Mutations in a nanobody directed at an ArsR family transcriptional regulator

Target, an ArsR family transcriptional regulator from the TACK group (possibly a single domain): MRIENMEERWIIRPLHNFLYQLIKNLISKKRVKGMADFITLDEIVHEIRESRLEIDIDEILSNLLKLEAWEYINVTNNGATLEIRLEEGA

Starting nanobody, numbered sequentially like the target: QVQLVESGGGLVQAGGSLRLSCAASGFTYRIASMAWYRQAPGKEREWVAAIYISFGLIRYADSVKGRFTISRDNAKNTVYLQMNSLKPEDTAVYYCNVIVGRRTRPPDDYWGQGTQVTVSA

The predicted pose of the binder on its target:
């Protein structure tokens, strides 16, 4: 994928939709491997950085908040990180 | 009938301090986050600080860490921004932002009208 400026690519689609699809994909991969069925904020940040996307963490957190408020995800703070799970019935 | 009213802006010399307030009223749903943004002339609005209430997190933009403190008065639904060691670069209109949680429709961002902060050399 040629990314002249990554800002232009994801301006066309809302960031919360992108994050929701990313979360579903990452949890699905863990489920196939028989691992935990949640991901962490650090894993989301890592994947975004590995994809060479420049999305500030404040934008990530704000859009995770929207997804939680819409009950697509459940977010828990375990004191060290945020754990993200898909909400049943989403 | 939802209102966000910012106050506490003004003119201050570099090195000085100001405390901004944002009073939130008319909300019928739980407030999920309270945040401050700013916009200098000719620039895009930028995030400054936020309380992510649902996540139990407080975060700051790198440019204000150590100088600004965001805090909240739960009883009054009021968010504050204590701004210390102000620099001319902090000159901007400061906006309060609130996100509320609603299961049956998308959460809305609510914005205040802004308060001017001017930091002179």
């Amino acid at each position: 994928m040629r990314i002249e400026n990554m800002e232009e690519r994801w301006i066309i689609r809302p960031l919360h939709n992108f994050l929701y699809q990313l979360i579903k994909n990452l949890i699905s991969k863990k489920r196939v491997k028989g691992m935990a069925d949640f991901i962490t904020l650090d894993e989301i940040v890592h994947e975004i950085r590995e994809s060479r996307l420049e999305i500030d963490i404040d934008e990530i957190l704000s859009n995770l908040l929207k997804l939680e408020a819409w009950e697509y995800i459940n977010v828990t703070n375990n004191g060290a990180t945020l754990e993200i799970r898909l909400e049943e019935g989403a | 009938q939802v209102q966000l009213v910012e106050s506490g802006g003004g003119l201050v010399q570099a090195g000085g301090s100001l405390r901004l307030s944002c009073a939130a009223s008319g909300f019928t749903y739980r407030i999920a986050s309270m945040a401050w943004y700013r916009q200098a002339p000719g620039k895009e609005r930028e995030w400054v600080a936020a309380i992510y209430i649902s996540f139990g997190l407080i975060r700051y933009a790198d440019s204000v860490k150590g100088r600004f403190t965001i805090s909240r008065d739960n009883a009054k639904n009021t968010v504050y921004l204590q701004m210390n060691s102000l620099k001319p670069e902090d000159t901007a209109v400061y906006y309060c932002n609130v996100i509320v949680g609603r299961r049956t429709r998308p959460p809305d961002d609510y914005w205040g009208q802004g308060t001017q902060v001017t930091v002179s050399a």

All structures and binding effects described here were predicted by computation, and none was measured.

Design 1 introduced A32->L in CDR1 and F55->L and L57->H in CDR2 of the starting nanobody, the initial template. A32 had packed on target L65, and L57 on target L61 and L82. F55 had lain against target L61, L64, L65, E68, V75 and L82, with a backbone hydrogen bond to N77. The design ranked far lower and had no reliable placement on the target. Shrinking or adding polarity to side chains on this largely hydrophobic patch may have been costly, but the mutations could not be separated.

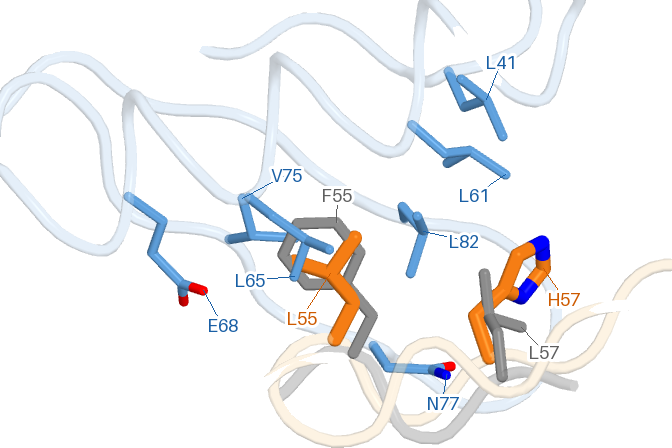
F55->L and L57->H near target L61, L65, V75 and L82, with old side chains in gray, new ones in orange and target residues in blue. In every panel, a dashed line is a polar contact in that particular model; some don't hold up in repeat predictions, and the text doesn't count them.

Design 2 carried only A32->L, at the alanine beside target L65. It was predicted to bind more tightly and became the template. The pose shifted, L32 only grazed target L65 and A69, and binder R103 lost its salt bridge to target E71. These contacts did not explain the gain.

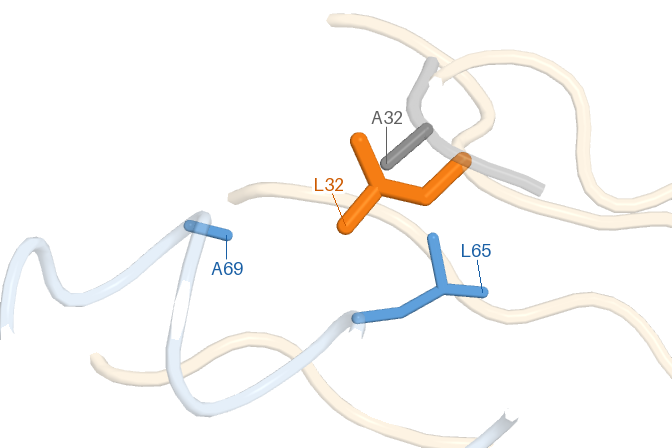
A32->L beside target L65 and A69.

Design 3 paired L32->F with P107->W in CDR3, where the proline had packed on target K66 and A69. It ranked lower than the template. In a shifted pose, F32 met target L65, E68 and A69, W107 met H16, K66 and W70, and binder Y52 gained a hydrogen bond to the target D58 backbone. However, binder D109 lost its salt bridge to target K66, suggesting that the bulky rings were accommodated at a cost elsewhere.

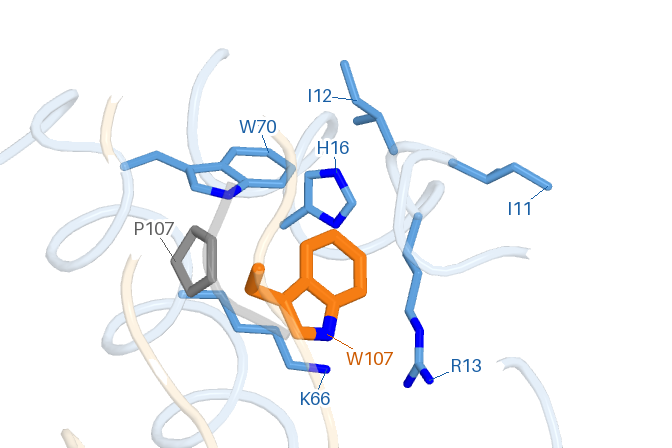
P107->W among target H16, K66 and W70.

Design 4 combined Y52->N and F55->T in CDR2 with P106->L in CDR3. Y52 had rested on target L61 and L65, F55 on the hydrophobic patch, and P106 on target W70. Much weaker binding was predicted, and no dependable pose emerged. Small polar residues probably covered the target's leucines poorly, although the proline may also have mattered.

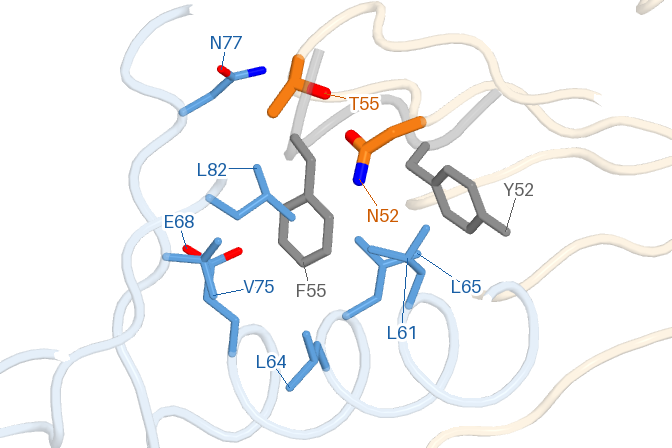
F55->T and Y52->N near target L61, L64, L65 and V75.

In design 5, R105->H replaced a CDR3 arginine that only brushed target W70. Predicted binding was essentially unchanged, and the template was kept. Histidine made similarly faint contact, so the arginine's length and charge seemed to contribute little.

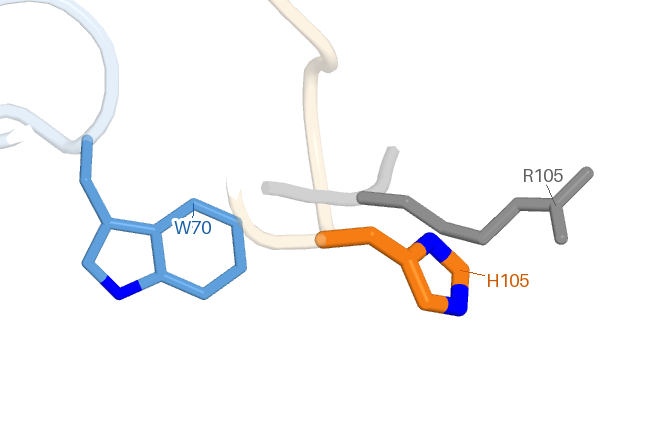
R105->H next to target W70.

Design 6 made F55->L alone, replacing the ring that spanned target L61, L64, L65, V75 and L82 at a position hydrogen-bonded through the backbone to N77. This was expected to hurt binding severely. L55 retained only V75, the pose moved, and binder P106 came off target W70. Leucine was apparently too small to span the patch, which could by itself account for design 1.

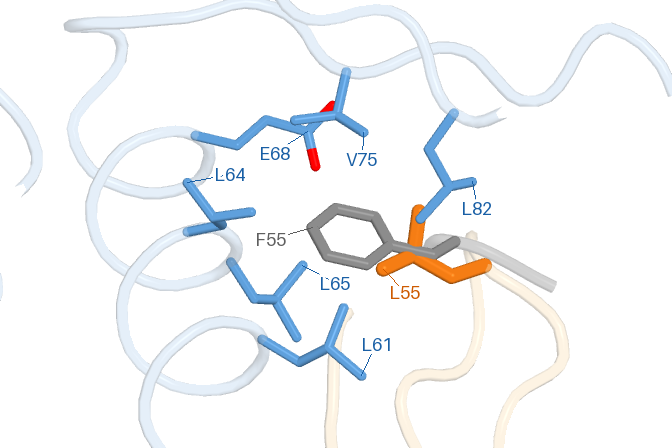
F55->L among target L61, L64, L65, V75 and L82.

Design 7 substituted the same ring with F55->I. It ranked far below the template and yielded no trustworthy complex. Isoleucine is hydrophobic but branches near the backbone, and probably could not reproduce the broad, flat face of phenylalanine.

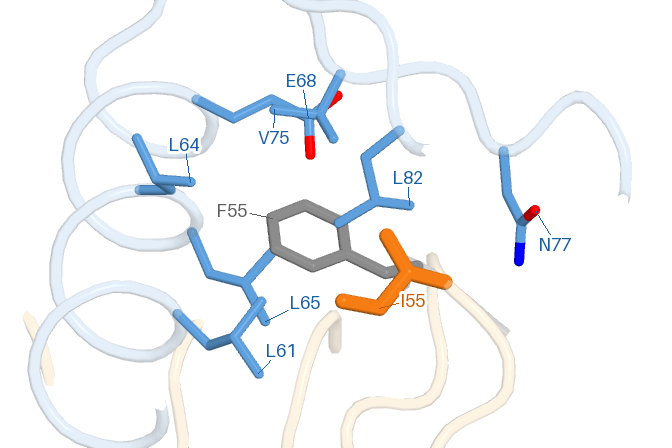
F55->I with target L61, L64, L65, V75, N77 and L82.

Design 8 contained S54->T in CDR2 and P106->L and D109->I in CDR3. S54 had lightly touched target L65 and E68, P106 had packed on W70, and D109 had paired with K66. The nanobody was predicted to bind far more weakly, with its position unresolved. Isoleucine cannot form a salt bridge and leucine lacks proline's backbone restraint, but no single cause was established.

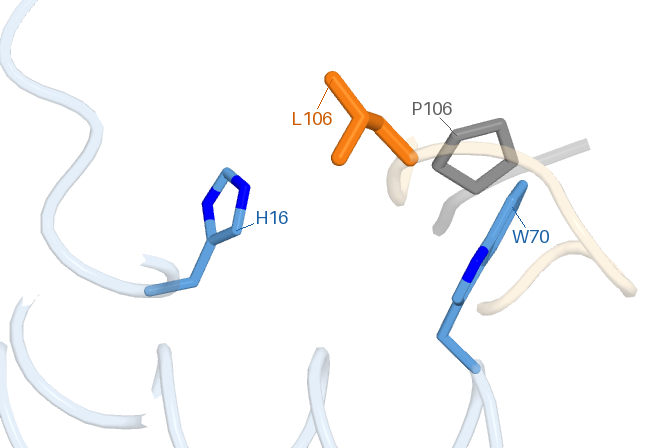
P106->L near target H16 and W70.

Design 9 brought together S33->G in CDR1 and G56->N in CDR2, whose original residues had barely reached target L65 and N77, respectively. It ranked higher, and both mutations entered the template. G33 remained marginal, while N56 made a backbone hydrogen bond to target N77. That bond may have secured the loop beside F55, although neither mutation was tested alone.

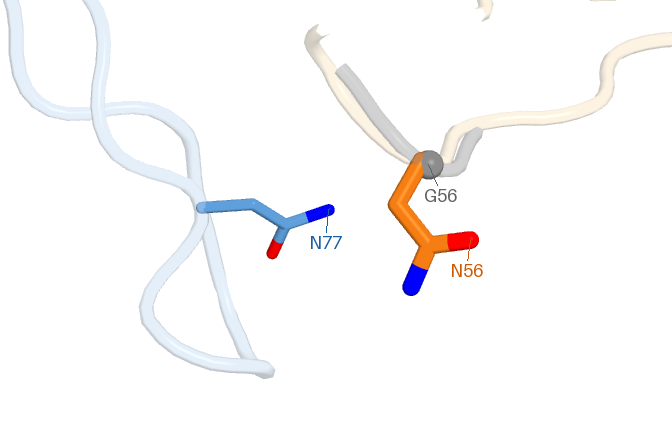
G56->N beside target N77.

Design 10 placed F55->M at the ring covering target L61, L64, L65, V75 and L82. Predicted binding fell sharply. M55 kept L64, L65, V75 and the backbone bond to N77, but lost L61 and L82, and binder I99 left target K66. Gains by binder L32 on target L65, R103 with E71 and R105 with W70 did not compensate. Like the other replacements, flexible methionine seemed unable to fill the space as the ring did.

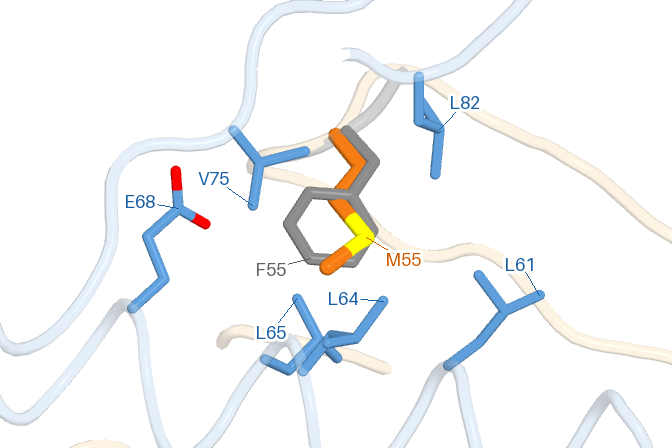
F55->M among target L61, L64, L65, V75 and L82.

Design 11 altered CDR2 with L57->S and R59->G, where the old side chains had packed on target L61 and I57, respectively. It ranked much lower. S57 merely skimmed target N77 and L82, and G59 had no persistent contact. Binder W47 and Y52 gained hydrogen bonds to target D58, but these apparently could not replace the lost nonpolar packing.

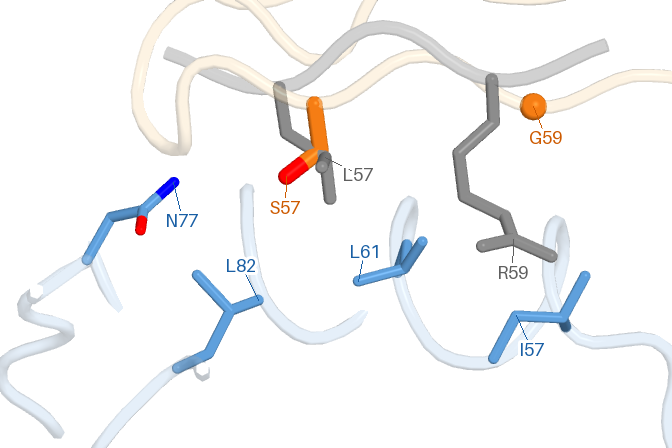
L57->S and R59->G near target I57, L61, N77 and L82.

Design 12 carried Y52->I, N56->Q and T104->L. Y52 had covered target L61 and L65, N56 had bonded to N77, and T104 in CDR3 had lacked a stable contact. The set was expected to hurt greatly, and the modelled placement was unreliable. Loss of the tyrosine ring was a plausible cause, though not an isolated one.

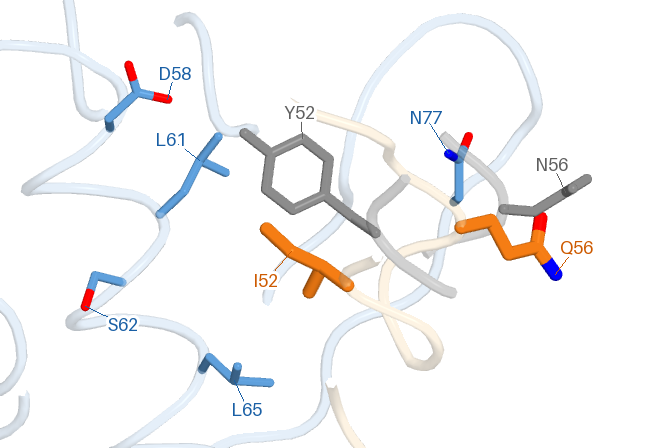
Y52->I and N56->Q near target L61, L65 and N77.

Design 13 introduced Y29->F in CDR1 and G101->L and T104->G in CDR3, all at positions without a lasting target contact. Tighter binding was predicted, and it became the template. L101 just reached target A69, while F29 and G104 still made no consistent contact. So small a change hardly explained the gain, which may have involved loop conformation.

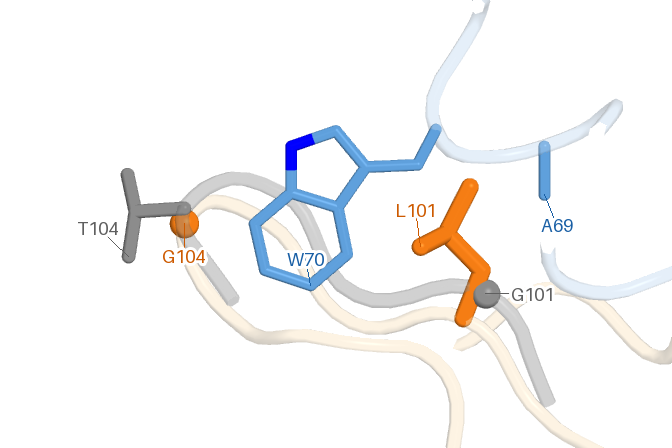
T104->G and G101->L near target A69 and W70.

Design 14 joined G33->I, at a glycine barely reaching target L65, with Y52->R, at the ring on target L61 and L65. It ranked far lower and gave no credible pose. A charge against these leucines, or crowding by isoleucine, could have been responsible.

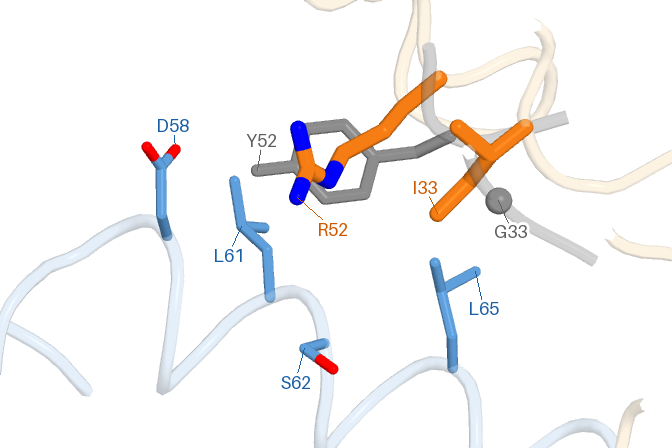
Y52->R and G33->I near target D58, L61, S62 and L65.

In design 15, Y52->Q and S54->Y replaced the ring on target L61 and L65 and a serine now hydrogen-bonded to target E68. It was predicted to bind much more weakly, without a well-defined complex. Glutamine probably suited the leucines poorly, and tyrosine may have been too large for the serine's place.

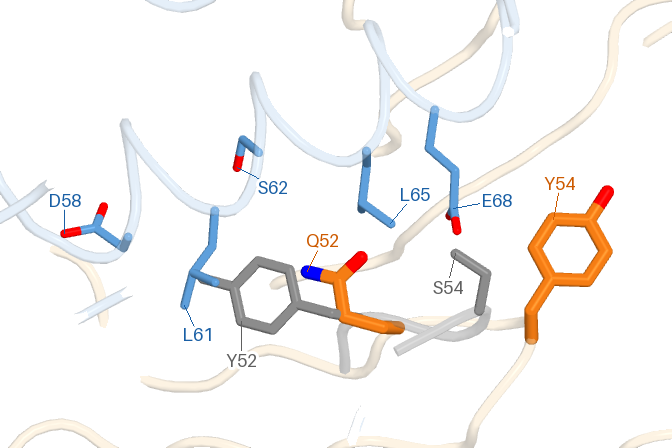
Y52->Q and S54->Y near target L61, L65 and E68.

Design 16 combined Y52->N, R59->T and P106->L, at residues that had packed on target L61 and L65, on I57, and on W70, respectively. Its rank dropped steeply, and its placement was uncertain. Contacts in both CDR2 and CDR3 were altered at once, so the loss could not be assigned to either loop.

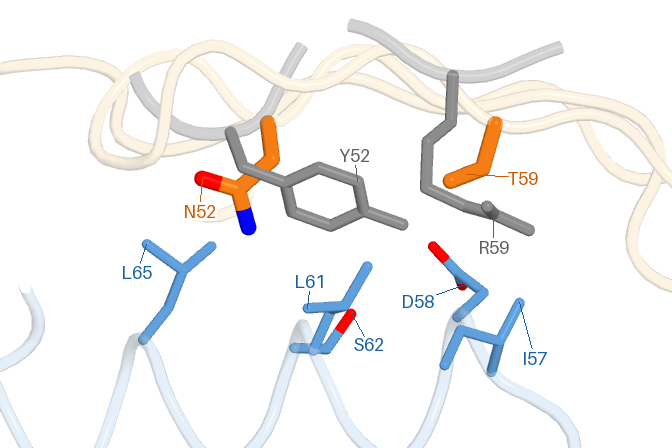
Y52->N and R59->T near target I57, L61 and L65.

Design 17 made L32->A, N56->Y and P106->I. L32 had by now packed on target A69, N56 had bonded to N77, and P106 had lain on W70. Together they were expected to hurt considerably. Y56 preserved the backbone bond, but A32 and I106 only grazed target L65 and W70, respectively, and binder I99 lost target K66. Looser packing along the target helix was the likely reason.

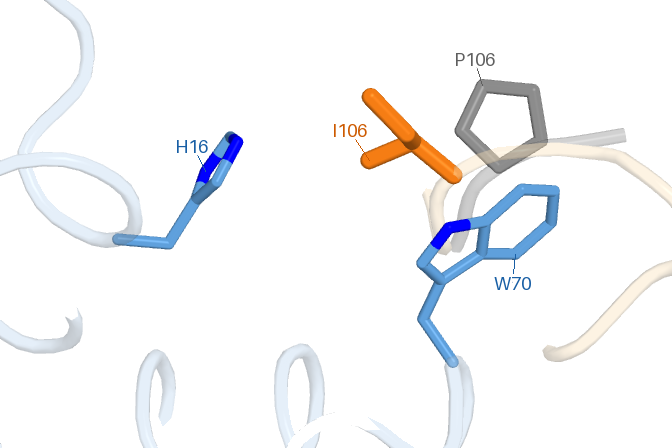
P106->I near target H16 and W70.

Design 18 applied G33->S and L101->G, at residues in faint contact with target L65 and A69, respectively. It ranked lower. S33 still brushed L65, G101 made no stable contact, and binder I99 again lost target K66. At least one of G33 and L101 therefore seemed useful, perhaps by positioning its neighbors.

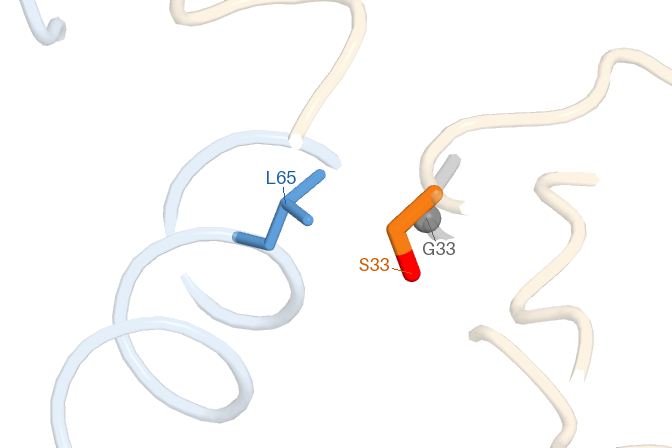
G33->S beside target L65.

The best overall was design 13, which carried Y29->F, A32->L, S33->G, G56->N, G101->L and T104->G. It ranked far above the starting nanobody and had a confidently predicted interface.

Final sequence: QVQLVESGGGLVQAGGSLRLSCAASGFTFRILGMAWYRQAPGKEREWVAAIYISFNLIRYADSVKGRFTISRDNAKNTVYLQMNSLKPEDTAVYYCNVIVLRRGRPPDDYWGQGTQVTVSA

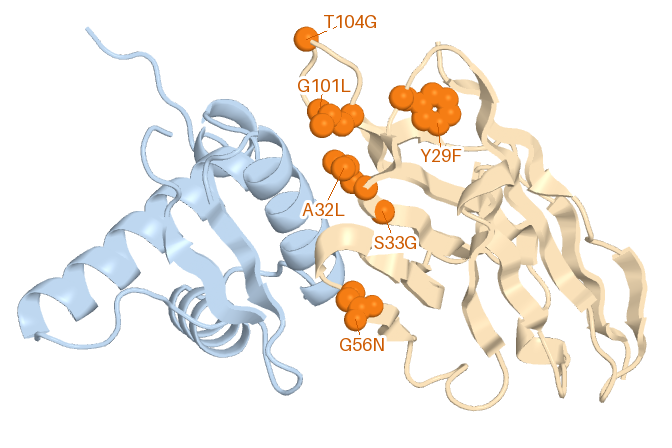
The final complex, with the target in pale blue, the binder in pale orange and side chains that differ from the start as orange spheres.

The predictions favored a binder that covered the target's hydrophobic patch with CDR2. The clearest requirement was phenylalanine at binder position 55, against target L61, L64, L65, V75 and L82; leucine, isoleucine and methionine each ranked far lower. They also favored an aromatic Y52 over target L61 and L65, a nonpolar L57 on L61 and a long R59 along I57, although these were only mutated in combination. Around this core, binder L32 packed on target A69 and framework W47 on D58, while a small S54 bonded to E68 and positions 55 and 56 made backbone bonds to N77.

In CDR3, the favored arrangement placed I99 on target S62 and K66, the rigid P106 and P107 against W70, and an acidic D109 opposite K66, though none was tested alone. Position 105 tolerated histidine, and G33 and L101 were preferred as a pair despite little direct contact. The predictions argued against removing the CDR2 rings, trading nonpolar packing for hydrogen bonds, replacing P106, or adding large rings at positions 32 and 107 together.